# Reshaping a minibinder for a Chlamydia nuclease

The starting design is a 69-residue minibinder that lays two helices against a putative pre-16S rRNA nuclease from Chlamydia trachomatis serovar L2b. All structures and outcomes here are computed predictions, with no measured affinities behind them.

Target sequence: MNIAKQQQAFLGIDYGKKRIGLAFASSPLLIPLPIGNVEARSSLTLTAQALVSIIKERAVTTVVFGNPLPMQKAYASSVQSEIQELAALIQEMTAIEVILWDERLSSAQAERMLKSDCGLNRKQRKNSSDSLAATLILSSFLDSRKLY

Starting binder: QRELRRELRKQFRKELKDVYKVIKKQVKDDDDDDDDDDDETDKVAKKIFRAVAKLLRPKFERVLKKLDQ

The binder's first helix runs from the target's loop at Pro28 and Leu29, along the strand from Leu33 to Asn37, to a polar patch around Asn127. The second meets target Leu114, Leu120, Ile31 and Leu136, then reaches Asp143 and Tyr148.

Each variant mutates the binder and is compared with the baseline, the best design so far.

## Isoleucine 48 to valine, leucine 56 to tyrosine

Q: Binder Ile48 rests on target Leu114 and Leu120, and binder Leu56 on target Ile31. Does binding get worse or better with valine at 48 and tyrosine at 56?

A: Far worse, the prediction says. Val48 adds target Cys118, while Tyr56 spreads onto target Pro32, Leu33 and Thr135 and hydrogen-bonds to the Pro32 backbone. Binder Gln26 loses its hold on target Asn37 and Asn127. The bulky ring may shift the binder, though valine could share the blame.

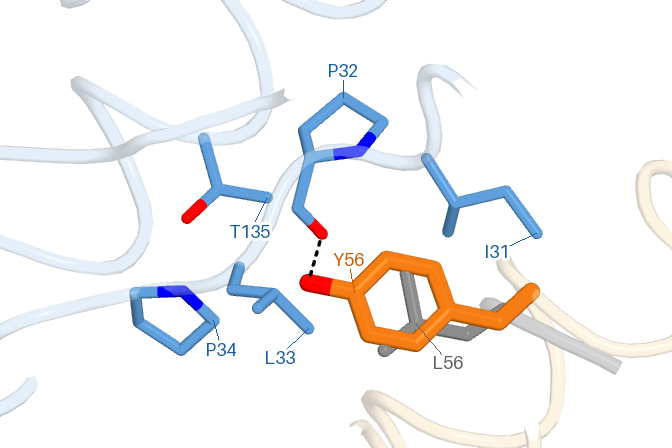
Leucine 56 to tyrosine, with the old side chain gray, the new one orange, and target Ile31, Pro32, Leu33, Pro34 and Thr135 blue. The close-ups each come from a single predicted structure, whose polar contacts are dashed; only those that persist from model to model count as bonds in the text.

## Leucine 8 to lysine

Q: Binder Leu8 lies against target Pro28 and Leu29. Good or bad for binding: leucine 8 to lysine?

A: Bad, as modelled. Lys8 keeps only Leu29, and binder Gln11 also leaves Pro28. A charged side chain probably suits this nonpolar loop poorly.

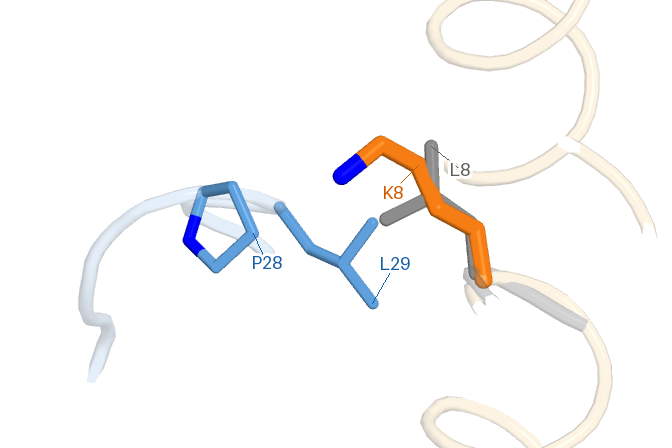
Leucine 8 to lysine, beside target Pro28 and Leu29.

## Aspartate 31 to leucine

Q: Binder Asp31 forms a salt bridge with target Lys123. Would aspartate 31 to leucine make the binder better?

A: Probably, yes: predicted binding improves, and this becomes the baseline. Leu31 settles on target Gln124, which binder Glu40 and Val44 now also engage, and binder Gln26 gains a hydrogen bond to target Ser128. Closer packing seems to outweigh the salt bridge, a kind of contact that water often weakens.

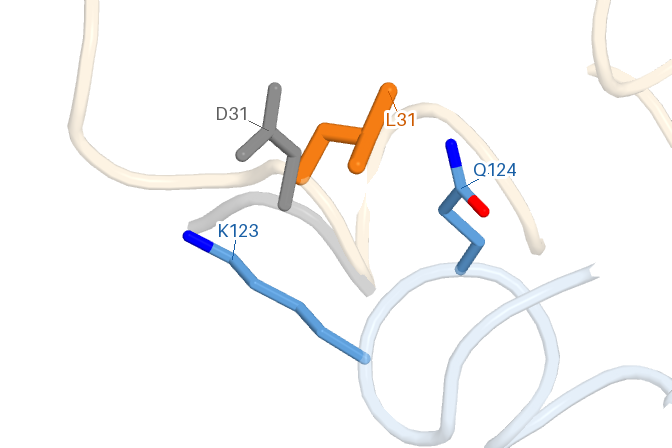
Aspartate 31 to leucine, with target Lys123 and Gln124.

## Glutamine 26 to leucine, lysine 28 to glutamate

Q: Binder Gln26 hydrogen-bonds to target Asn37, Ser128, Ser131 and the Asn127 backbone, while binder Lys28 has no lasting contact. Is binding worse or better with leucine at 26 and glutamate at 28?

A: Most likely neither, by prediction. Leu26 lies against target Gly36, Asn127 and Ser128, and Glu28 stays free. Packing may make up for the lost hydrogen bonds.

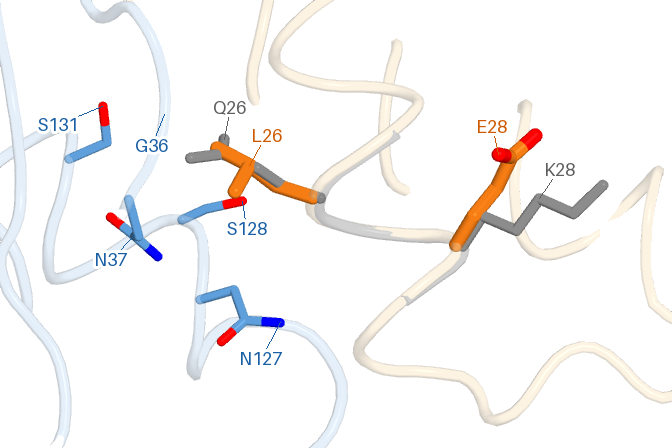
Glutamine 26 to leucine and lysine 28 to glutamate, with target Gly36, Asn37, Asn127, Ser128 and Ser131.

## Aspartate 29 to isoleucine

Q: Binder Asp29 only grazes target Asn127. Is aspartate 29 to isoleucine good or bad for binding?

A: Neither good nor bad in the model. Ile29 is just as peripheral, so it probably buries little. Some distant contacts with target Tyr148 fade at no evident cost.

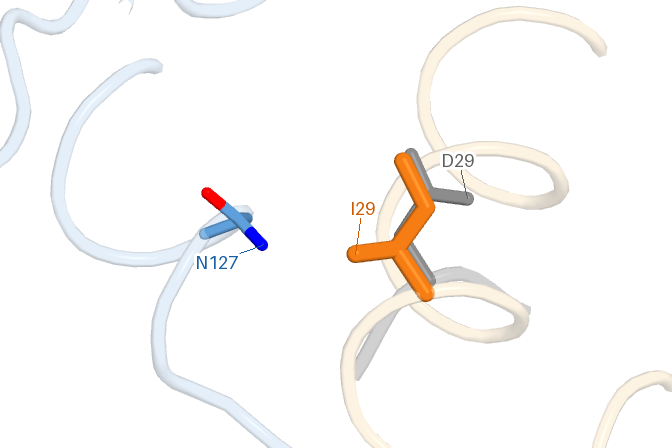
Aspartate 29 to isoleucine, near target Asn127.

## Glutamate 15 to aspartate, leucine 55 to isoleucine

Q: Binder Glu15 touches target Leu33, and binder Leu55 touches target Leu136. Would aspartate at 15 and isoleucine at 55 improve the binder?

A: Probably not; predicted binding looks unchanged. Asp15 still reaches Leu33, and Ile55 switches to target Met113, plausibly an even trade of nonpolar partners.

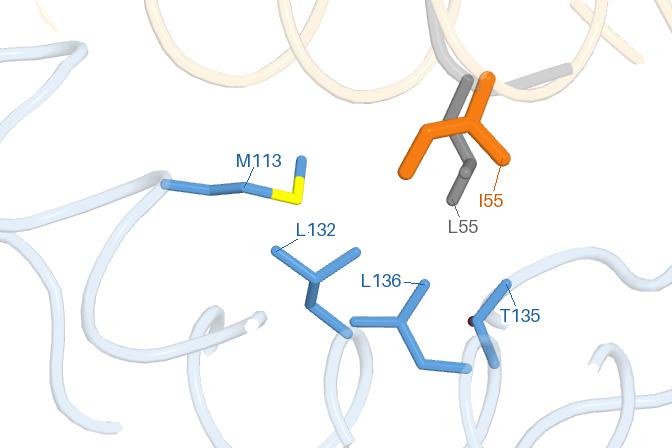
Leucine 55 to isoleucine, among target Met113, Leu132, Thr135 and Leu136.

## Leucine 8 to methionine

Q: Binder Leu8 covers target Pro28 and Leu29. Does leucine 8 to methionine weaken or strengthen binding?

A: Neither, the model suggests. Met8 keeps both partners, as lysine did not, which fits a preference for nonpolar side chains here.

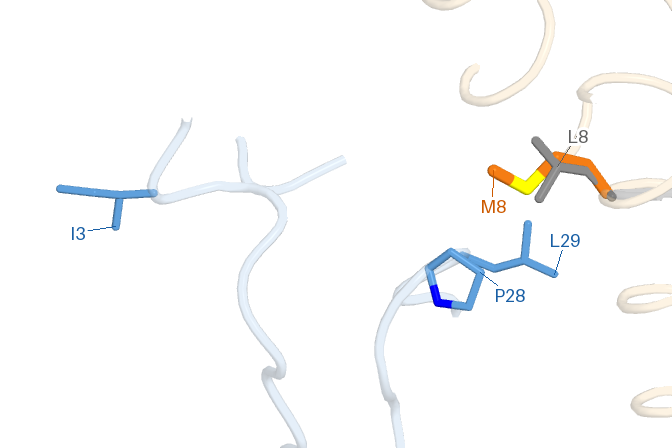
Leucine 8 to methionine, with target Ile3, Pro28 and Leu29.

## Aspartate 30 to glutamate, glutamate 40 to arginine

Q: Binder Asp30 hydrogen-bonds to the target backbone at Lys126 and Asn127 and to the Asn127 side chain. Binder Glu40 hydrogen-bonds to target Gln124. Good or bad: glutamate at 30 with arginine at 40?

A: Bad for predicted binding. Glu30 holds only Asn127, Arg40 finds no stable partner, and binder Gln26 loses target Ser128 and Ser131. Glutamate may be too long, or arginine unwelcome near this lysine-rich and arginine-rich stretch; the pair cannot be separated.

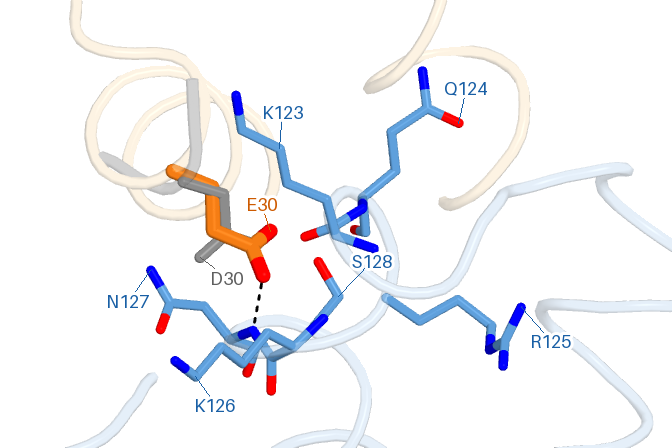
Aspartate 30 to glutamate, against the target stretch from Lys123 to Ser128.

## Glutamate 15 to asparagine

Q: Binder Glu15 leans on target Leu33. Would glutamate 15 to asparagine help?

A: Probably not; computed binding stays about level. Asn15 retains Leu33, although some nearby packing loosens. The negative charge appears dispensable.

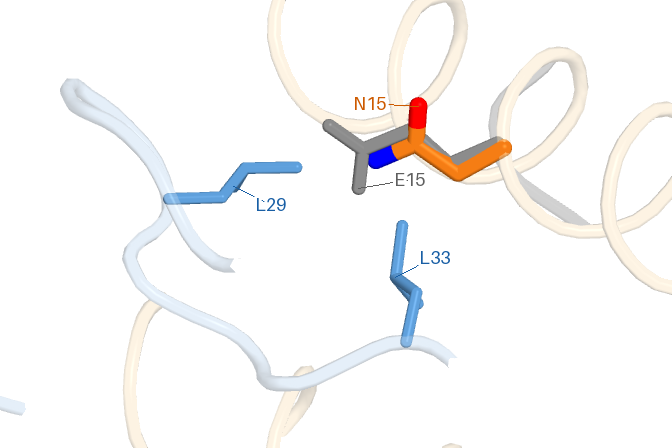
Glutamate 15 to asparagine, near target Leu29 and Leu33.

## Arginine 2 to glutamate, leucine 56 to alanine

Q: Binder Arg2 has no regular target partner, and binder Leu56 sits on target Ile31. Does binding get worse or better with glutamate at 2 and alanine at 56?

A: Better, by prediction, and both mutations enter the baseline. Glu2 stays free, and Ala56 just brushes target Ile31 and Leu33. Binder Lys59 gains Ile31, and binder Leu55 moves from target Leu136 to Met113. A small residue may let the helix settle, consistent with the tyrosine variant, but the charge reversal could also contribute.

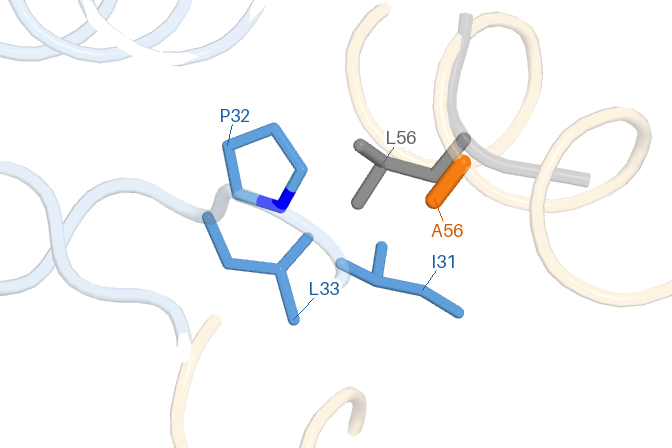
Leucine 56 to alanine, facing target Ile31, Pro32 and Leu33.

## Phenylalanine 60 to leucine

Q: Binder Phe60 spans target Leu29 and Ile31. Good or bad for binding: phenylalanine 60 to leucine?

A: Neither, as computed. Leu60 keeps only Ile31, while binder Arg62 gains a salt bridge to target Asp143. The aromatic ring seems optional.

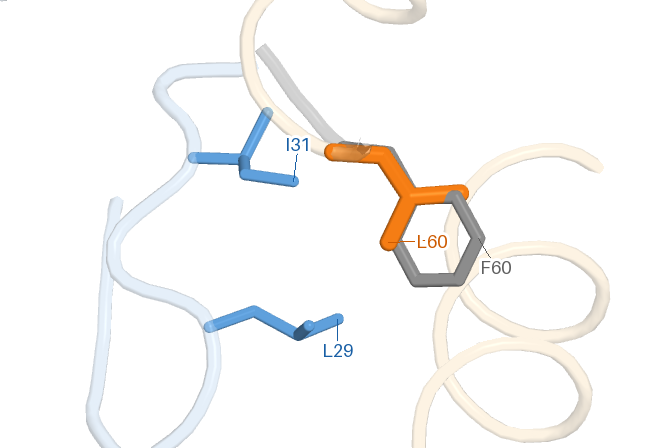
Phenylalanine 60 to leucine, beside target Leu29 and Ile31.

## Alanine 51 to leucine

Q: Binder Ala51 scarcely reaches target Met113 and Cys118. Would alanine 51 to leucine make the binder better?

A: Probably not; the prediction hardly moves. Leu51 makes real contact with both, so there is room, but filling it brings no apparent gain.

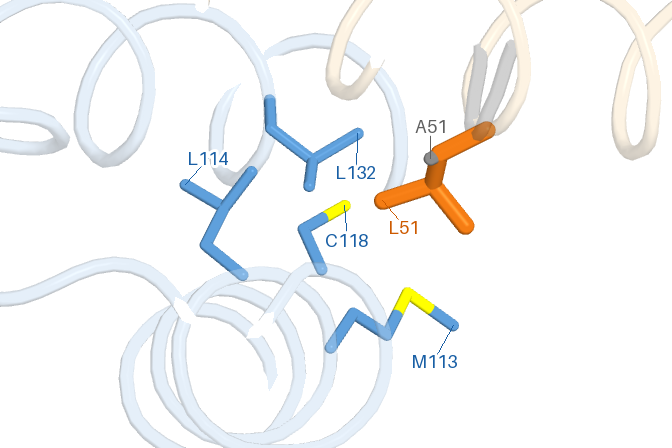
Alanine 51 to leucine, with target Met113, Leu114, Cys118 and Leu132.

## Valine 27 to tryptophan

Q: Binder Val27 lightly touches target Gln124 and Ser128. Is binding worse or better with valine 27 to tryptophan?

A: Worse, the model predicts. Trp27 presses on both and hydrogen-bonds to Ser128, but binder Gln26 loses its bonds to target Ser128 and Ser131. The large ring probably crowds this patch.

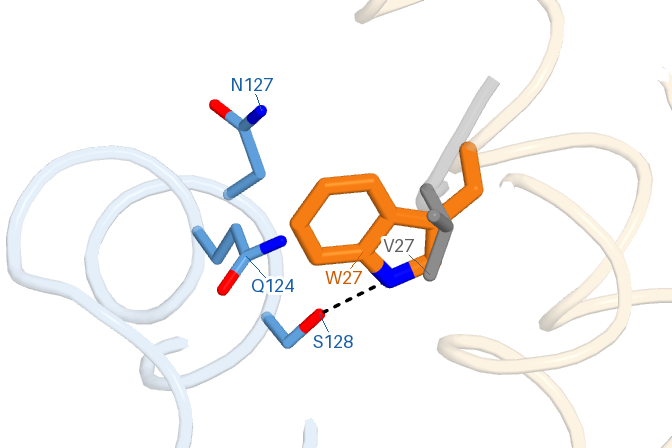
Valine 27 to tryptophan, with target Gln124, Asn127 and Ser128.

## Leucine 16 to tyrosine, lysine 59 to arginine

Q: Binder Leu16 skims target Leu33. Binder Lys59 lies along target Ile31, Pro32 and Tyr148, hydrogen-bonds to Ser139 and Tyr148, and pairs with Asp143. Good or bad: tyrosine at 16 with arginine at 59?

A: Bad, in the prediction. Tyr16 rests on Leu33. Arg59 touches Pro32 and Ser139 and keeps the salt bridge, but loses Ile31, Tyr148 and the hydrogen bonds. Added bulk at either position could be responsible.

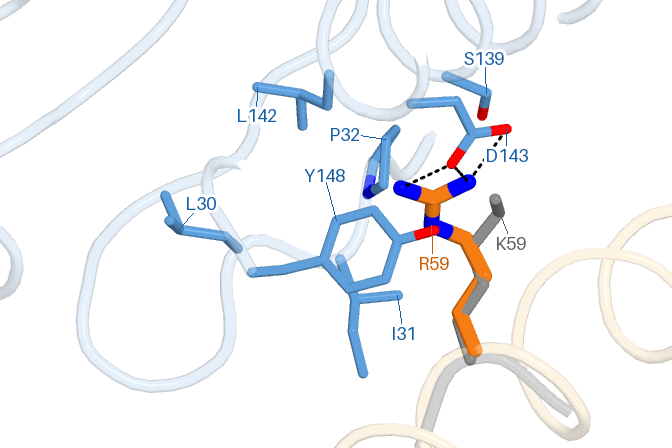
Lysine 59 to arginine, among target Ile31, Pro32, Ser139, Asp143 and Tyr148.

## Lysine 59 to glutamate

Q: Binder Lys59 links target Ile31 and Pro32 with Ser139, Asp143 and Tyr148. Would lysine 59 to glutamate improve the binder?

A: Probably not; modelled binding looks unchanged. Glu59 keeps only Ile31 and puts a like charge near Asp143. The contacts do not explain this tolerance, which suggests that lost hydrogen bonds alone did not cause the previous variant's decline.

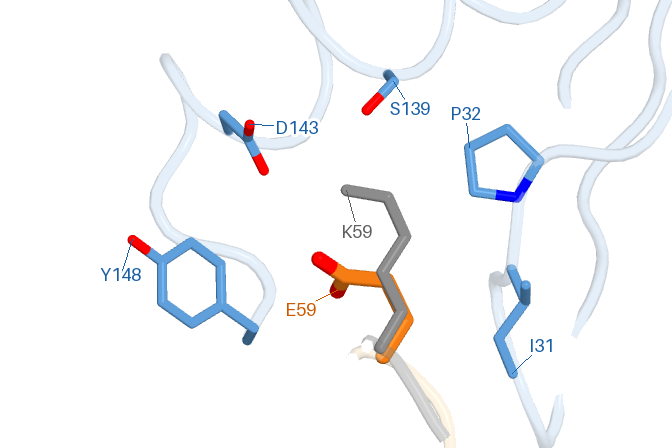
Lysine 59 to glutamate, with target Ile31, Pro32, Ser139, Asp143 and Tyr148.

## Glutamine 11 to isoleucine

Q: Binder Gln11 touches target Leu29. Does glutamine 11 to isoleucine make binding worse or better?

A: Most likely neither, as modelled. Ile11 adds target Pro28, a chemically suitable partner, but perhaps buries too little extra surface to matter.

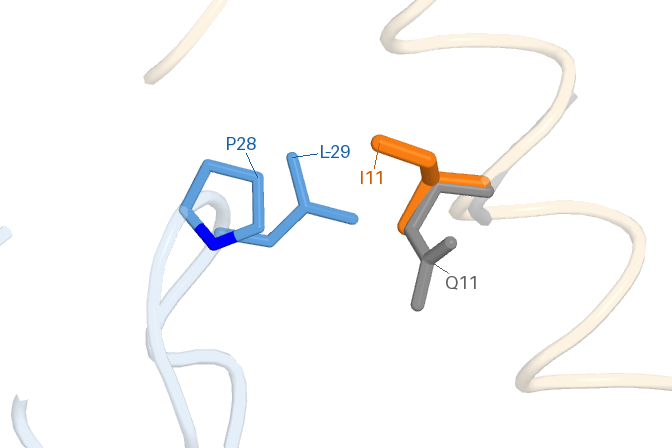
Glutamine 11 to isoleucine, beside target Pro28 and Leu29.

## Leucine 8 to methionine, alongside Glu2 and Ala56

Q: Binder Leu8 still meets target Pro28 and Leu29. Good or bad on this baseline: leucine 8 to methionine?

A: Neither good nor bad for predicted binding. Met8 again preserves both contacts, so the two side chains seem interchangeable.

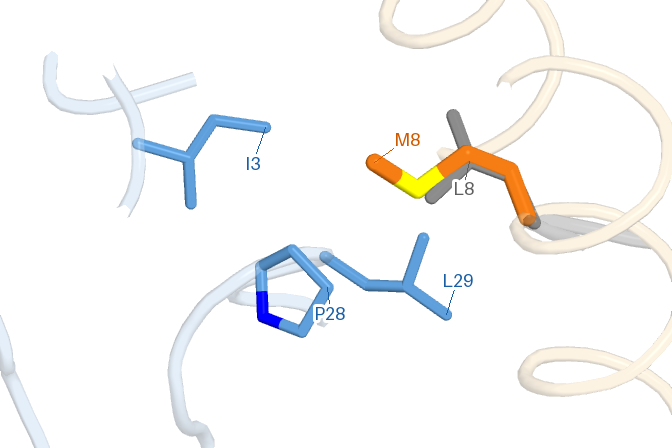
Leucine 8 to methionine, near target Ile3, Pro28 and Leu29.

## What this target wants

The best design carries arginine 2 to glutamate, aspartate 31 to leucine and leucine 56 to alanine. It is predicted to bind far better than the start, with a confidently modelled interface.

Final binder: QEELRRELRKQFRKELKDVYKVIKKQVKDDLDDDDDDDDETDKVAKKIFRAVAKLARPKFERVLKKLDQ

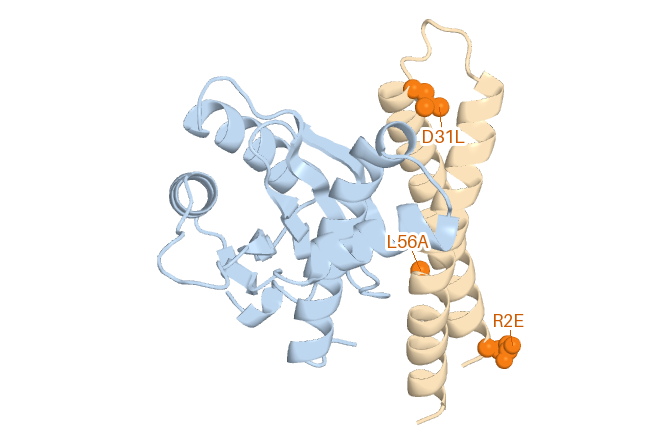
The final complex, with the target pale blue, the binder pale orange and the mutated side chains as orange spheres.

The predictions favor nonpolar cover for the target's stretch from Pro28 to Ile35: leucine or methionine at binder position 8, supported by Phe12, Val19, Val22, Val52 and phenylalanine or leucine at 60. Binder Val44, Ile48 and Leu55 cover target Leu120, Leu114 and Met113.

At the target's polar patch, they favor binder Leu31 against Gln124, the only gain traced to a single mutation, and keeping Asp30 and Glu40. Position 26 accepts glutamine or, in the pair tested, leucine. Small Ala56 is favored in company with Glu2. Binder Lys59 is well connected, yet its charge appears optional.

The predictions argue against lysine at binder position 8 and tryptophan at 27. They also caution against tyrosine at 16 or 56 and arginine at 59, each tested only with a second mutation. Extra contacts from a larger side chain are no guarantee of better predicted binding here.